The target is molybdopterin adenylyltransferase from Bacteroidota.

Target sequence: MAGKVISEKLKKYGLEVCDYRVVPDEAAVIEAQFLAHCTQGTDLVIFTGGTGLSPRDITPDTIAPLLDREMPGVTEAIRSYGQDRTPFSMLSRGIAGVKDETVVLTLPGSTKGAAESMDAVFPSLLHVFRIFKGARHS

Starting binder sequence: SDGRTEVFFLPLFLDDDGDAEILAAREAPDDEDGRRRWILTVRDRDGREREYTVVNYDPEESDEEFIERVVTYGSRRTGRDPDEWREEVRRQ

Structure prediction before any mutation:
């Protein structure tokens, strides 16, 4: 169960999960959840699953058009880290990006994939919030 | 498989640099799924006011554990003593 492993790793980095949901693989539902959290000012949104090539793997396709800016280096780091462990990491379509000051990250749905993705980019990813703070003060 | 293997994890990340101010804290009506939630109104160091919501999303979480998460969030945002902050939260 990827959600618990992600929560445990977030706590290790001093973060606390404030909300967690399981939703169907439906674009309208995924979009509504993301936009609601952006409106609430949520800092970090993590989706797990939906990053492969099956017809129901729609999370990146749903989220990408909503972003102000993509952060392709983040998911390049995830795929590179995963590629050392499986030849199929290159098939993941995970994305990362920003809408307003909300960071979104999509991870593989498997517990192992989610855990390794977290290892690849945390805590370094959190530096983005210092960049946001610096921009407000410049 | 049945096409419901997706699990969505929607964290709320609080800035923990310790210089924010909690302007208000209250338990709000349960959400649409009947889950308890607290809303913290926070002013950060640059004057922006935001509402952070802490949701009782884990069915195995006790009421005491849920309140402790609320206390932890407020203490980390403001640097307030968690014992003082806990007492304020419990009075509401």

All structures and changes in binding described here are computational predictions, not experimental observations.

## Candidate 1: Arg69Tyr

Arg69, in the binder's first helix, rests against target Glu16, forms a salt bridge with it, and hydrogen bonds to the backbone of Val17. If the binder undergoes Arg69Tyr, its complex with the target is predicted to form far less readily. No reliable bound arrangement emerges, so the new contacts are unknown, although tyrosine probably cannot reproduce arginine's charged interactions. The starting design remains the template, the best design so far.

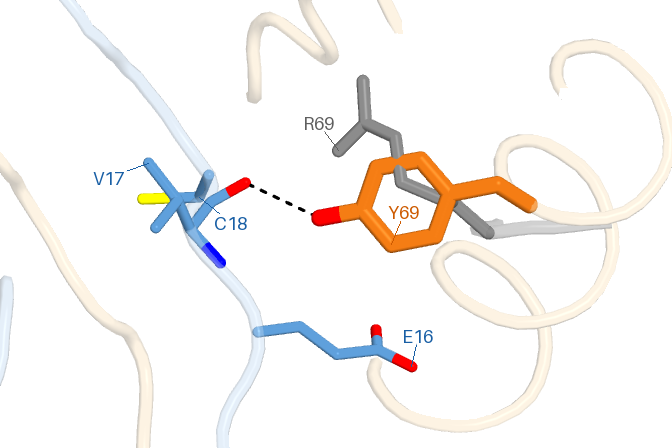
Arg69Tyr near target Glu16, Val17 and Cys18, with the old side chain in gray, the new one in orange and target residues in blue. These views use one predicted model apiece and draw its polar contacts as dashes; some don't hold up in repeat predictions, and the text doesn't count them.

## Candidate 2: Pro11Gly/Thr72Arg

Binder Pro11, in the first strand, only grazes target Cys18, while Thr72, in the first helix, has no lasting contact with the target. Pro11Gly/Thr72Arg, compared with the template, produces tighter predicted binding. Gly11 makes a backbone hydrogen bond with target Glu16, and Arg72 forms a salt bridge with the same residue. Elsewhere, binder Arg77 pairs with target Asp43. Glycine restores the backbone NH that proline lacks, and arginine complements an acid, but their contributions cannot be separated. Both are carried into the new template.

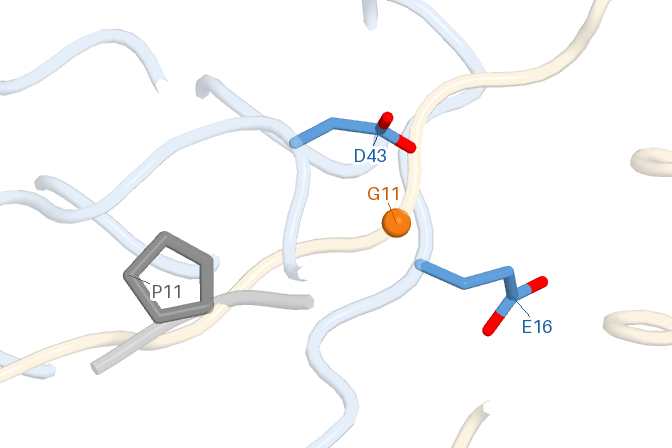
Pro11Gly with target Glu16 and Asp43, the old binder superimposed on the new pose.

## Candidate 3: Phe9Tyr

Phe9, in the binder's first strand, pairs its backbone with target Cys18 and Asp19 and packs against Asp19, His37 and Val45. The predicted affinity conferred by Phe9Tyr roughly equals that of the template. Tyrosine preserves these contacts and adds a hydrogen bond to target Gln33. The hydroxyl apparently fits but may gain little by exchanging water for a protein partner. Phe9 stays.

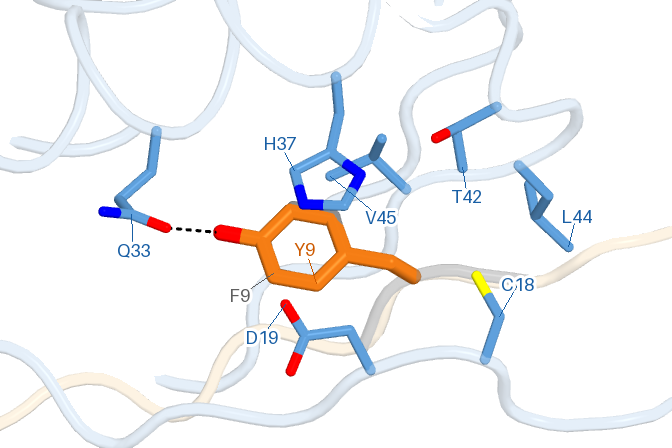
Phe9Tyr among target Cys18, Asp19, Gln33, His37 and Val45.

## Candidate 4: Arg76Lys

In the template, Arg76 of the binder's first helix forms a salt bridge with target Glu16. With Arg76Lys, the complex is expected to form about as readily. Lysine makes no persistent target contact, which suggests that this bridge is dispensable, perhaps because binder Arg72 also pairs with Glu16. The template is unchanged.

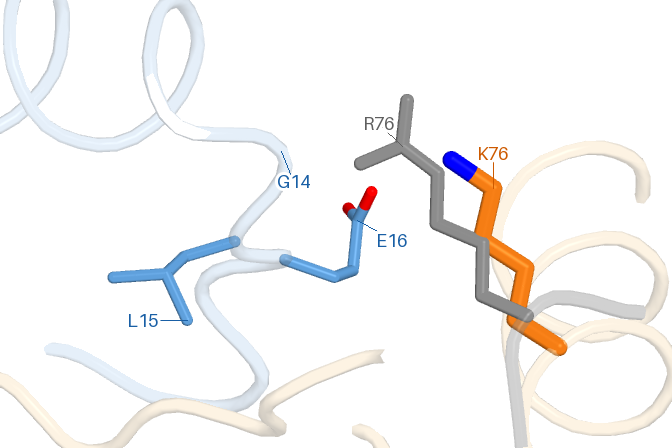
Arg76Lys beside target Gly14, Leu15 and Glu16.

## Candidate 5: Leu10Met

Binder Leu10, in the first strand, packs against the target's own Leu10, Val17, Leu44 and Ile46, and its backbone bonds with Asp43 and Leu44. Leu10Met produces predicted binding essentially equivalent to the template's. Methionine keeps these contacts and also reaches target Leu15 and Glu16. The flexible side chain seems to suit this hydrophobic patch, but touching more residues brings no evident benefit, and it is not adopted.

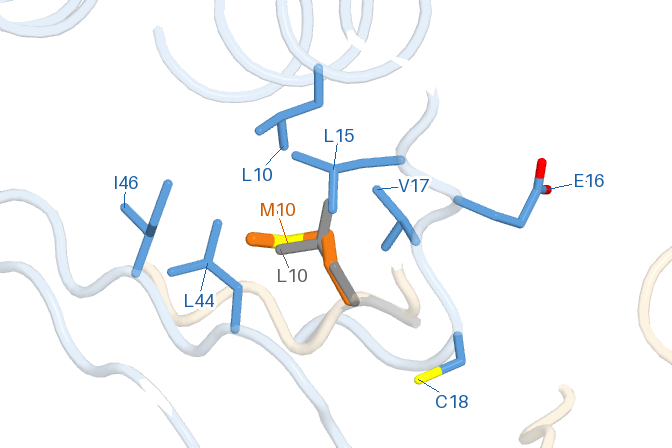
Leu10Met among target Leu10, Leu15, Glu16, Val17, Leu44 and Ile46.

## Candidate 6: Arg35Gln

From a binder loop, Arg35 forms a salt bridge with target Asp19, hydrogen bonds to the Tyr20 backbone, and lies against Arg21 despite their like charges. The computed affinity conferred by Arg35Gln trails that of the template. Glutamine has only a hydrogen bond to Arg21. Losing the Asp19 and Tyr20 interactions probably outweighs any relief of repulsion, and Arg35 is retained.

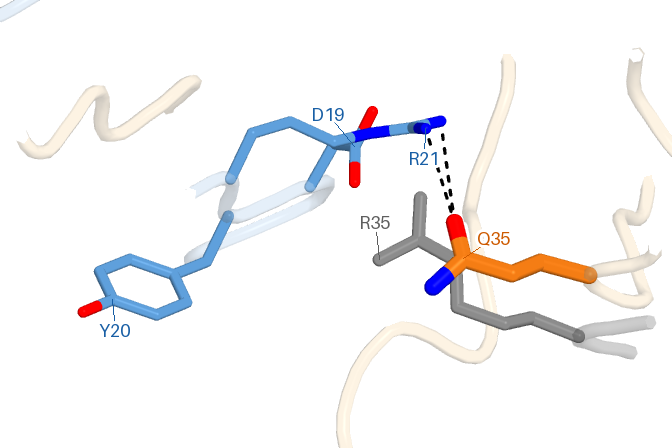
Arg35Gln beside target Asp19, Tyr20 and Arg21.

## Candidate 7: Phe9Ile

Binder Phe9 lays its ring against target Asp19, His37 and Val45 while its backbone bonds with Cys18 and Asp19. If the binder undergoes Phe9Ile, the modelled complex forms about as readily. Isoleucine keeps those contacts and adds target Thr42, although binder Leu10 loses its backbone bond with Asp43. An aromatic ring therefore appears unnecessary, provided the strand pairing at position 9 survives. The template keeps phenylalanine.

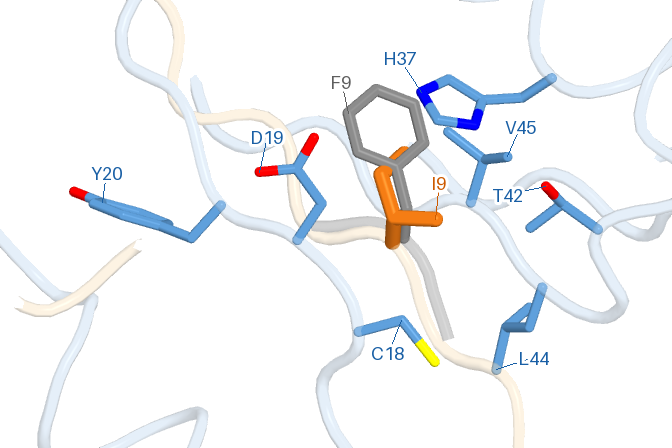
Phe9Ile among target Cys18, Asp19, His37, Thr42 and Val45.

## Candidate 8: Gly3His

Gly3, in the loop at the binder's amino terminus, shares a backbone hydrogen bond with target Asp25. Gly3His gives much the same predicted binding as the template. Histidine merely brushes target Pro24, Asp25 and Arg56, and the backbone bond disappears. This end of the interface seems tolerant of change, but the replacement is not kept.

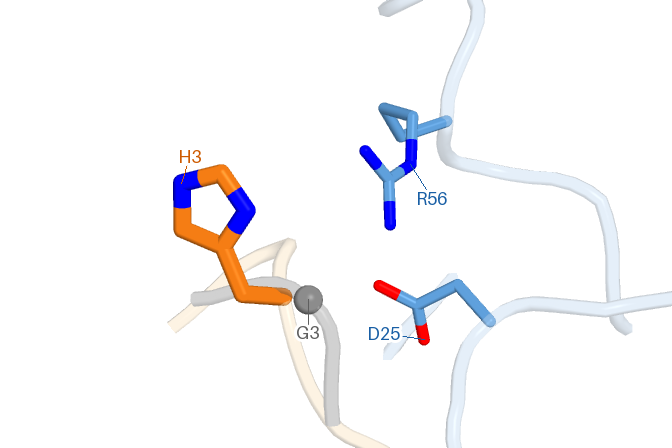
Gly3His near target Asp25 and Arg56.

## Candidate 9: Phe9Pro

Binder Phe9 combines backbone bonds to target Cys18 and Asp19 with packing on Asp19, His37 and Val45. The predicted affinity conferred by Phe9Pro falls below that of the template. Proline still bonds with Cys18 and touches Asp19 and His37, but loses both the Asp19 backbone bond and the Val45 contact. With no backbone NH and a constrained ring, it probably interrupts the strand pairing. The template stands.

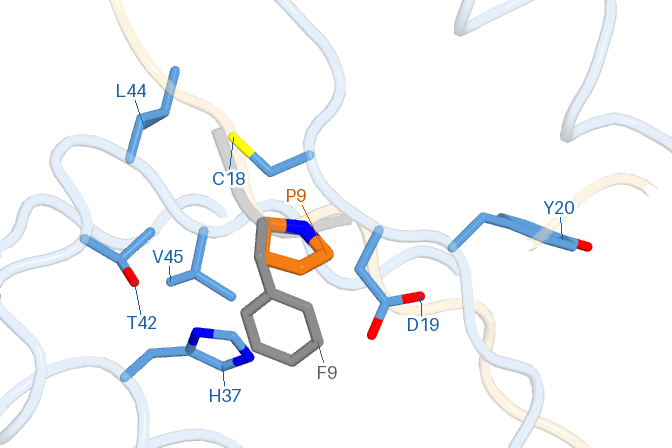
Phe9Pro among target Cys18, Asp19, His37 and Val45.

## Candidate 10: Leu10Val

Binder Leu10 sits against target Leu10, Val17, Leu44 and Ile46, with backbone bonds to Asp43 and Leu44. After Leu10Val, the complex is predicted to form more readily. Valine keeps the backbone bonds and packs on target Leu10, Leu15 and Leu44. Nearby, binder Phe13 and Leu14 gain contacts with target Glu16 and Lys133, respectively, and Arg69 bridges to Glu16. Since the longer methionine brought no gain, valine's compact, beta-branched shape may matter more than reach, perhaps by favoring an extended strand. This candidate becomes the template.

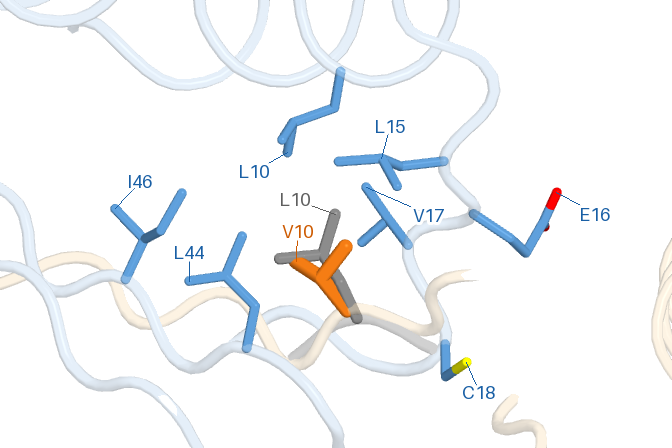
Leu10Val among target Leu10, Leu15, Val17, Leu44 and Ile46.

## Candidate 11: Phe9Leu

Binder Phe9 now packs against target Asp19, Arg21, His37, Thr42 and Val45, and still pairs with the Cys18 and Asp19 backbone. Phe9Leu, compared with the template, produces looser predicted binding. Leucine touches only His37 and makes neither backbone bond. Binder Asp16 and Asp17 also lose salt bridges with target Arg130 and Lys133. Isoleucine was tolerated, albeit in the previous template, so hydrophobicity alone seems insufficient. Leucine's shape and weaker preference for strands may be responsible. Phe9 remains.

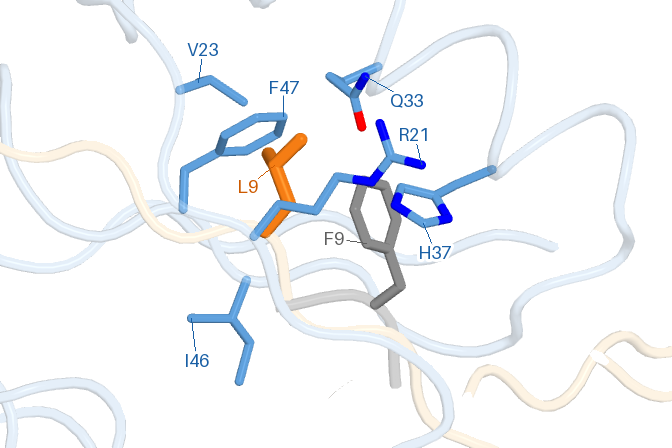
Phe9Leu with target Arg21, Val23, Gln33 and His37, the old binder superimposed on the new pose.

## Candidate 12: Glu6Gln

Glu6, in the binder's first strand, packs on target Met1 and Tyr20. It hydrogen bonds to Tyr20, Thr48 and the backbone of Ala2 and Gly3, and also pairs backbone to backbone with Thr48. The modelled affinity conferred by Glu6Gln trails that of the template. Glutamine preserves most of this network but loses Met1 and Ala2. Target Ala2 and Gly3 begin a helix, where free backbone NH groups favor a negative charge, so a neutral amide is probably a poorer cap. Glu6 is retained.

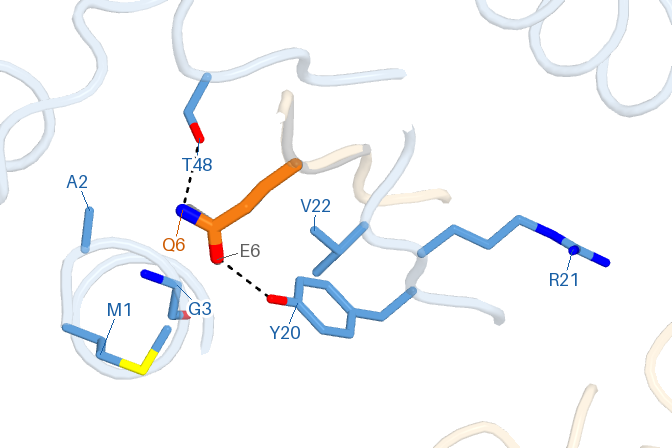
Glu6Gln near target Met1, Ala2, Gly3, Tyr20 and Thr48.

## Candidate 13: Leu12Ala

Leu12, in the loop after the binder's first strand, packs on target Leu15, Asp43, Leu126 and Phe129, and its backbone hydrogen bonds to Asp43. If the binder undergoes Leu12Ala, the complex is expected to form more readily. Alanine keeps the Asp43 and Phe129 contacts, while binder Leu14 gains contact with Phe129 and Arg69 loses its bridge to Glu16. The smaller side chain may let the loop settle better, though the contacts do not fully explain the gain. Ala12 enters the template.

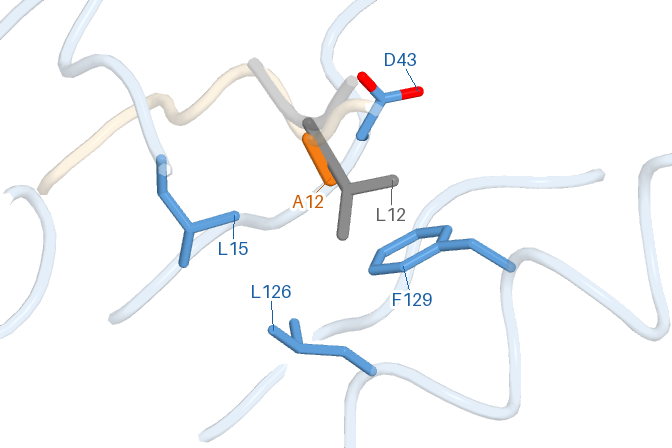
Leu12Ala among target Leu15, Asp43, Leu126 and Phe129.

## Candidate 14: Phe9Pro

In this template, binder Phe9 keeps its backbone bonds to target Cys18 and Asp19 and packs on Asp19, Arg21, Gln33, His37, Thr42 and Val45. Phe9Pro produces looser predicted binding here too. Proline retains only the Cys18 bond and packing on Asp19 and His37, and binder Val10 loses its backbone bond with Asp43. The intervening replacements apparently cannot compensate for an interrupted strand, and the template is unchanged.

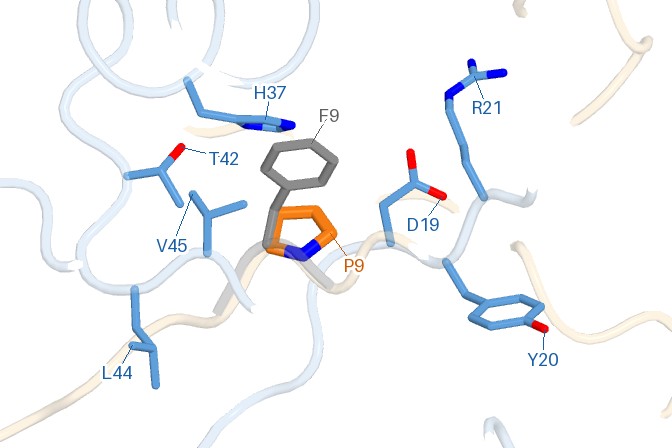
Phe9Pro among target Asp19, Arg21, His37, Thr42 and Val45.

## Candidate 15: Arg69Ile

Binder Arg69 now has just a hydrogen bond to the backbone of target Val17. The predicted affinity conferred by Arg69Ile falls far below that of the template. Isoleucine scarcely reaches target Glu16, and binder Phe13 and Leu14 lose packing on Glu16, Phe129 and Arg130. Together with the tyrosine result, this suggests that a long, positive hydrogen bond donor matters here even without a salt bridge. Arg69 stays.

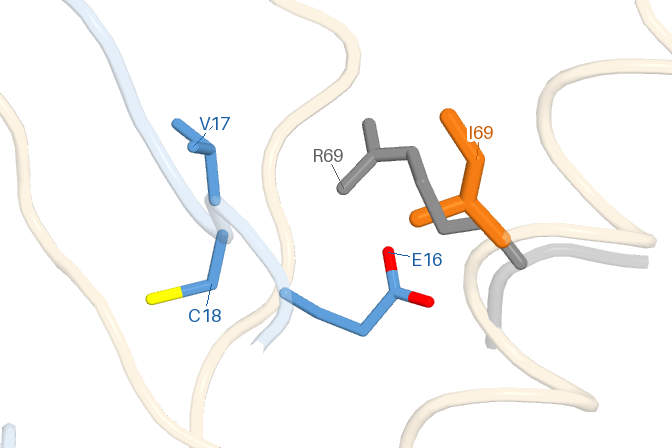
Arg69Ile near target Glu16, Val17 and Cys18.

## Candidate 16: Arg35Trp

Binder Arg35 still bridges to target Asp19, bonds to the Tyr20 backbone and lies against Arg21. With Arg35Trp, the complex is predicted to form far less readily. Tryptophan only packs on Arg21, and binder Glu32 loses its salt bridge to that residue. As with glutamine, losing the Asp19 and Tyr20 interactions is the likely cause, and the bulky ring may further disturb the loop. The replacement is not adopted.

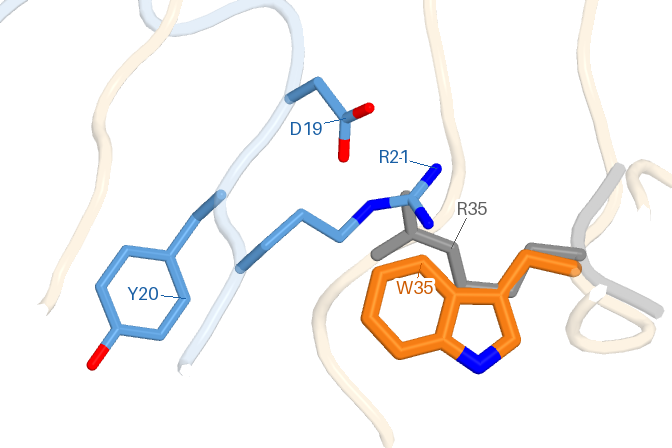
Arg35Trp beside target Asp19, Tyr20 and Arg21.

## What the target favors

The best design is candidate 13, which carries Leu10Val/Pro11Gly/Leu12Ala/Thr72Arg. Its predicted binding is far better than the starting design's, and its interface is modelled with confidence.

Final binder sequence: SDGRTEVFFVGAFLDDDGDAEILAAREAPDDEDGRRRWILTVRDRDGREREYTVVNYDPEESDEEFIERVVRYGSRRTGRDPDEWREEVRRQ

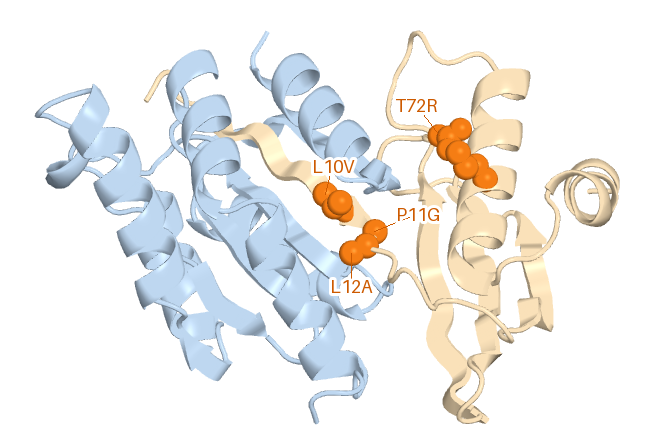
The final complex, with the target in pale blue, the binder in pale orange and side chains that differ from the start as orange spheres.

The predictions favor a binder strand that pairs continuously with the target's backbone, along Glu16 to Val23 on one side and Asp43 to Thr48 on the other. On this strand, binder position 6 prefers glutamate to glutamine at the start of the target's first helix. Position 9 accepts phenylalanine, tyrosine or isoleucine against target His37 and Val45, while proline and leucine are best avoided. Compact side chains are favored just beyond: valine at 10, against the target's leucines, and alanine at 12, beside Phe129.

Around the strand, the predictions favor arginine at binder position 35, for target Asp19 and the Tyr20 backbone, and at 69, for the Val17 backbone. Every uncharged replacement tried at these sites weakens predicted binding, and the aromatic or hydrophobic ones do so severely. Gly11 and Arg72, both engaging target Glu16, are supported only as a pair. Positions 3 and 76 appear more forgiving. Extra contacts alone offer little in these models, whereas intact strand pairing and well-placed charges are favored.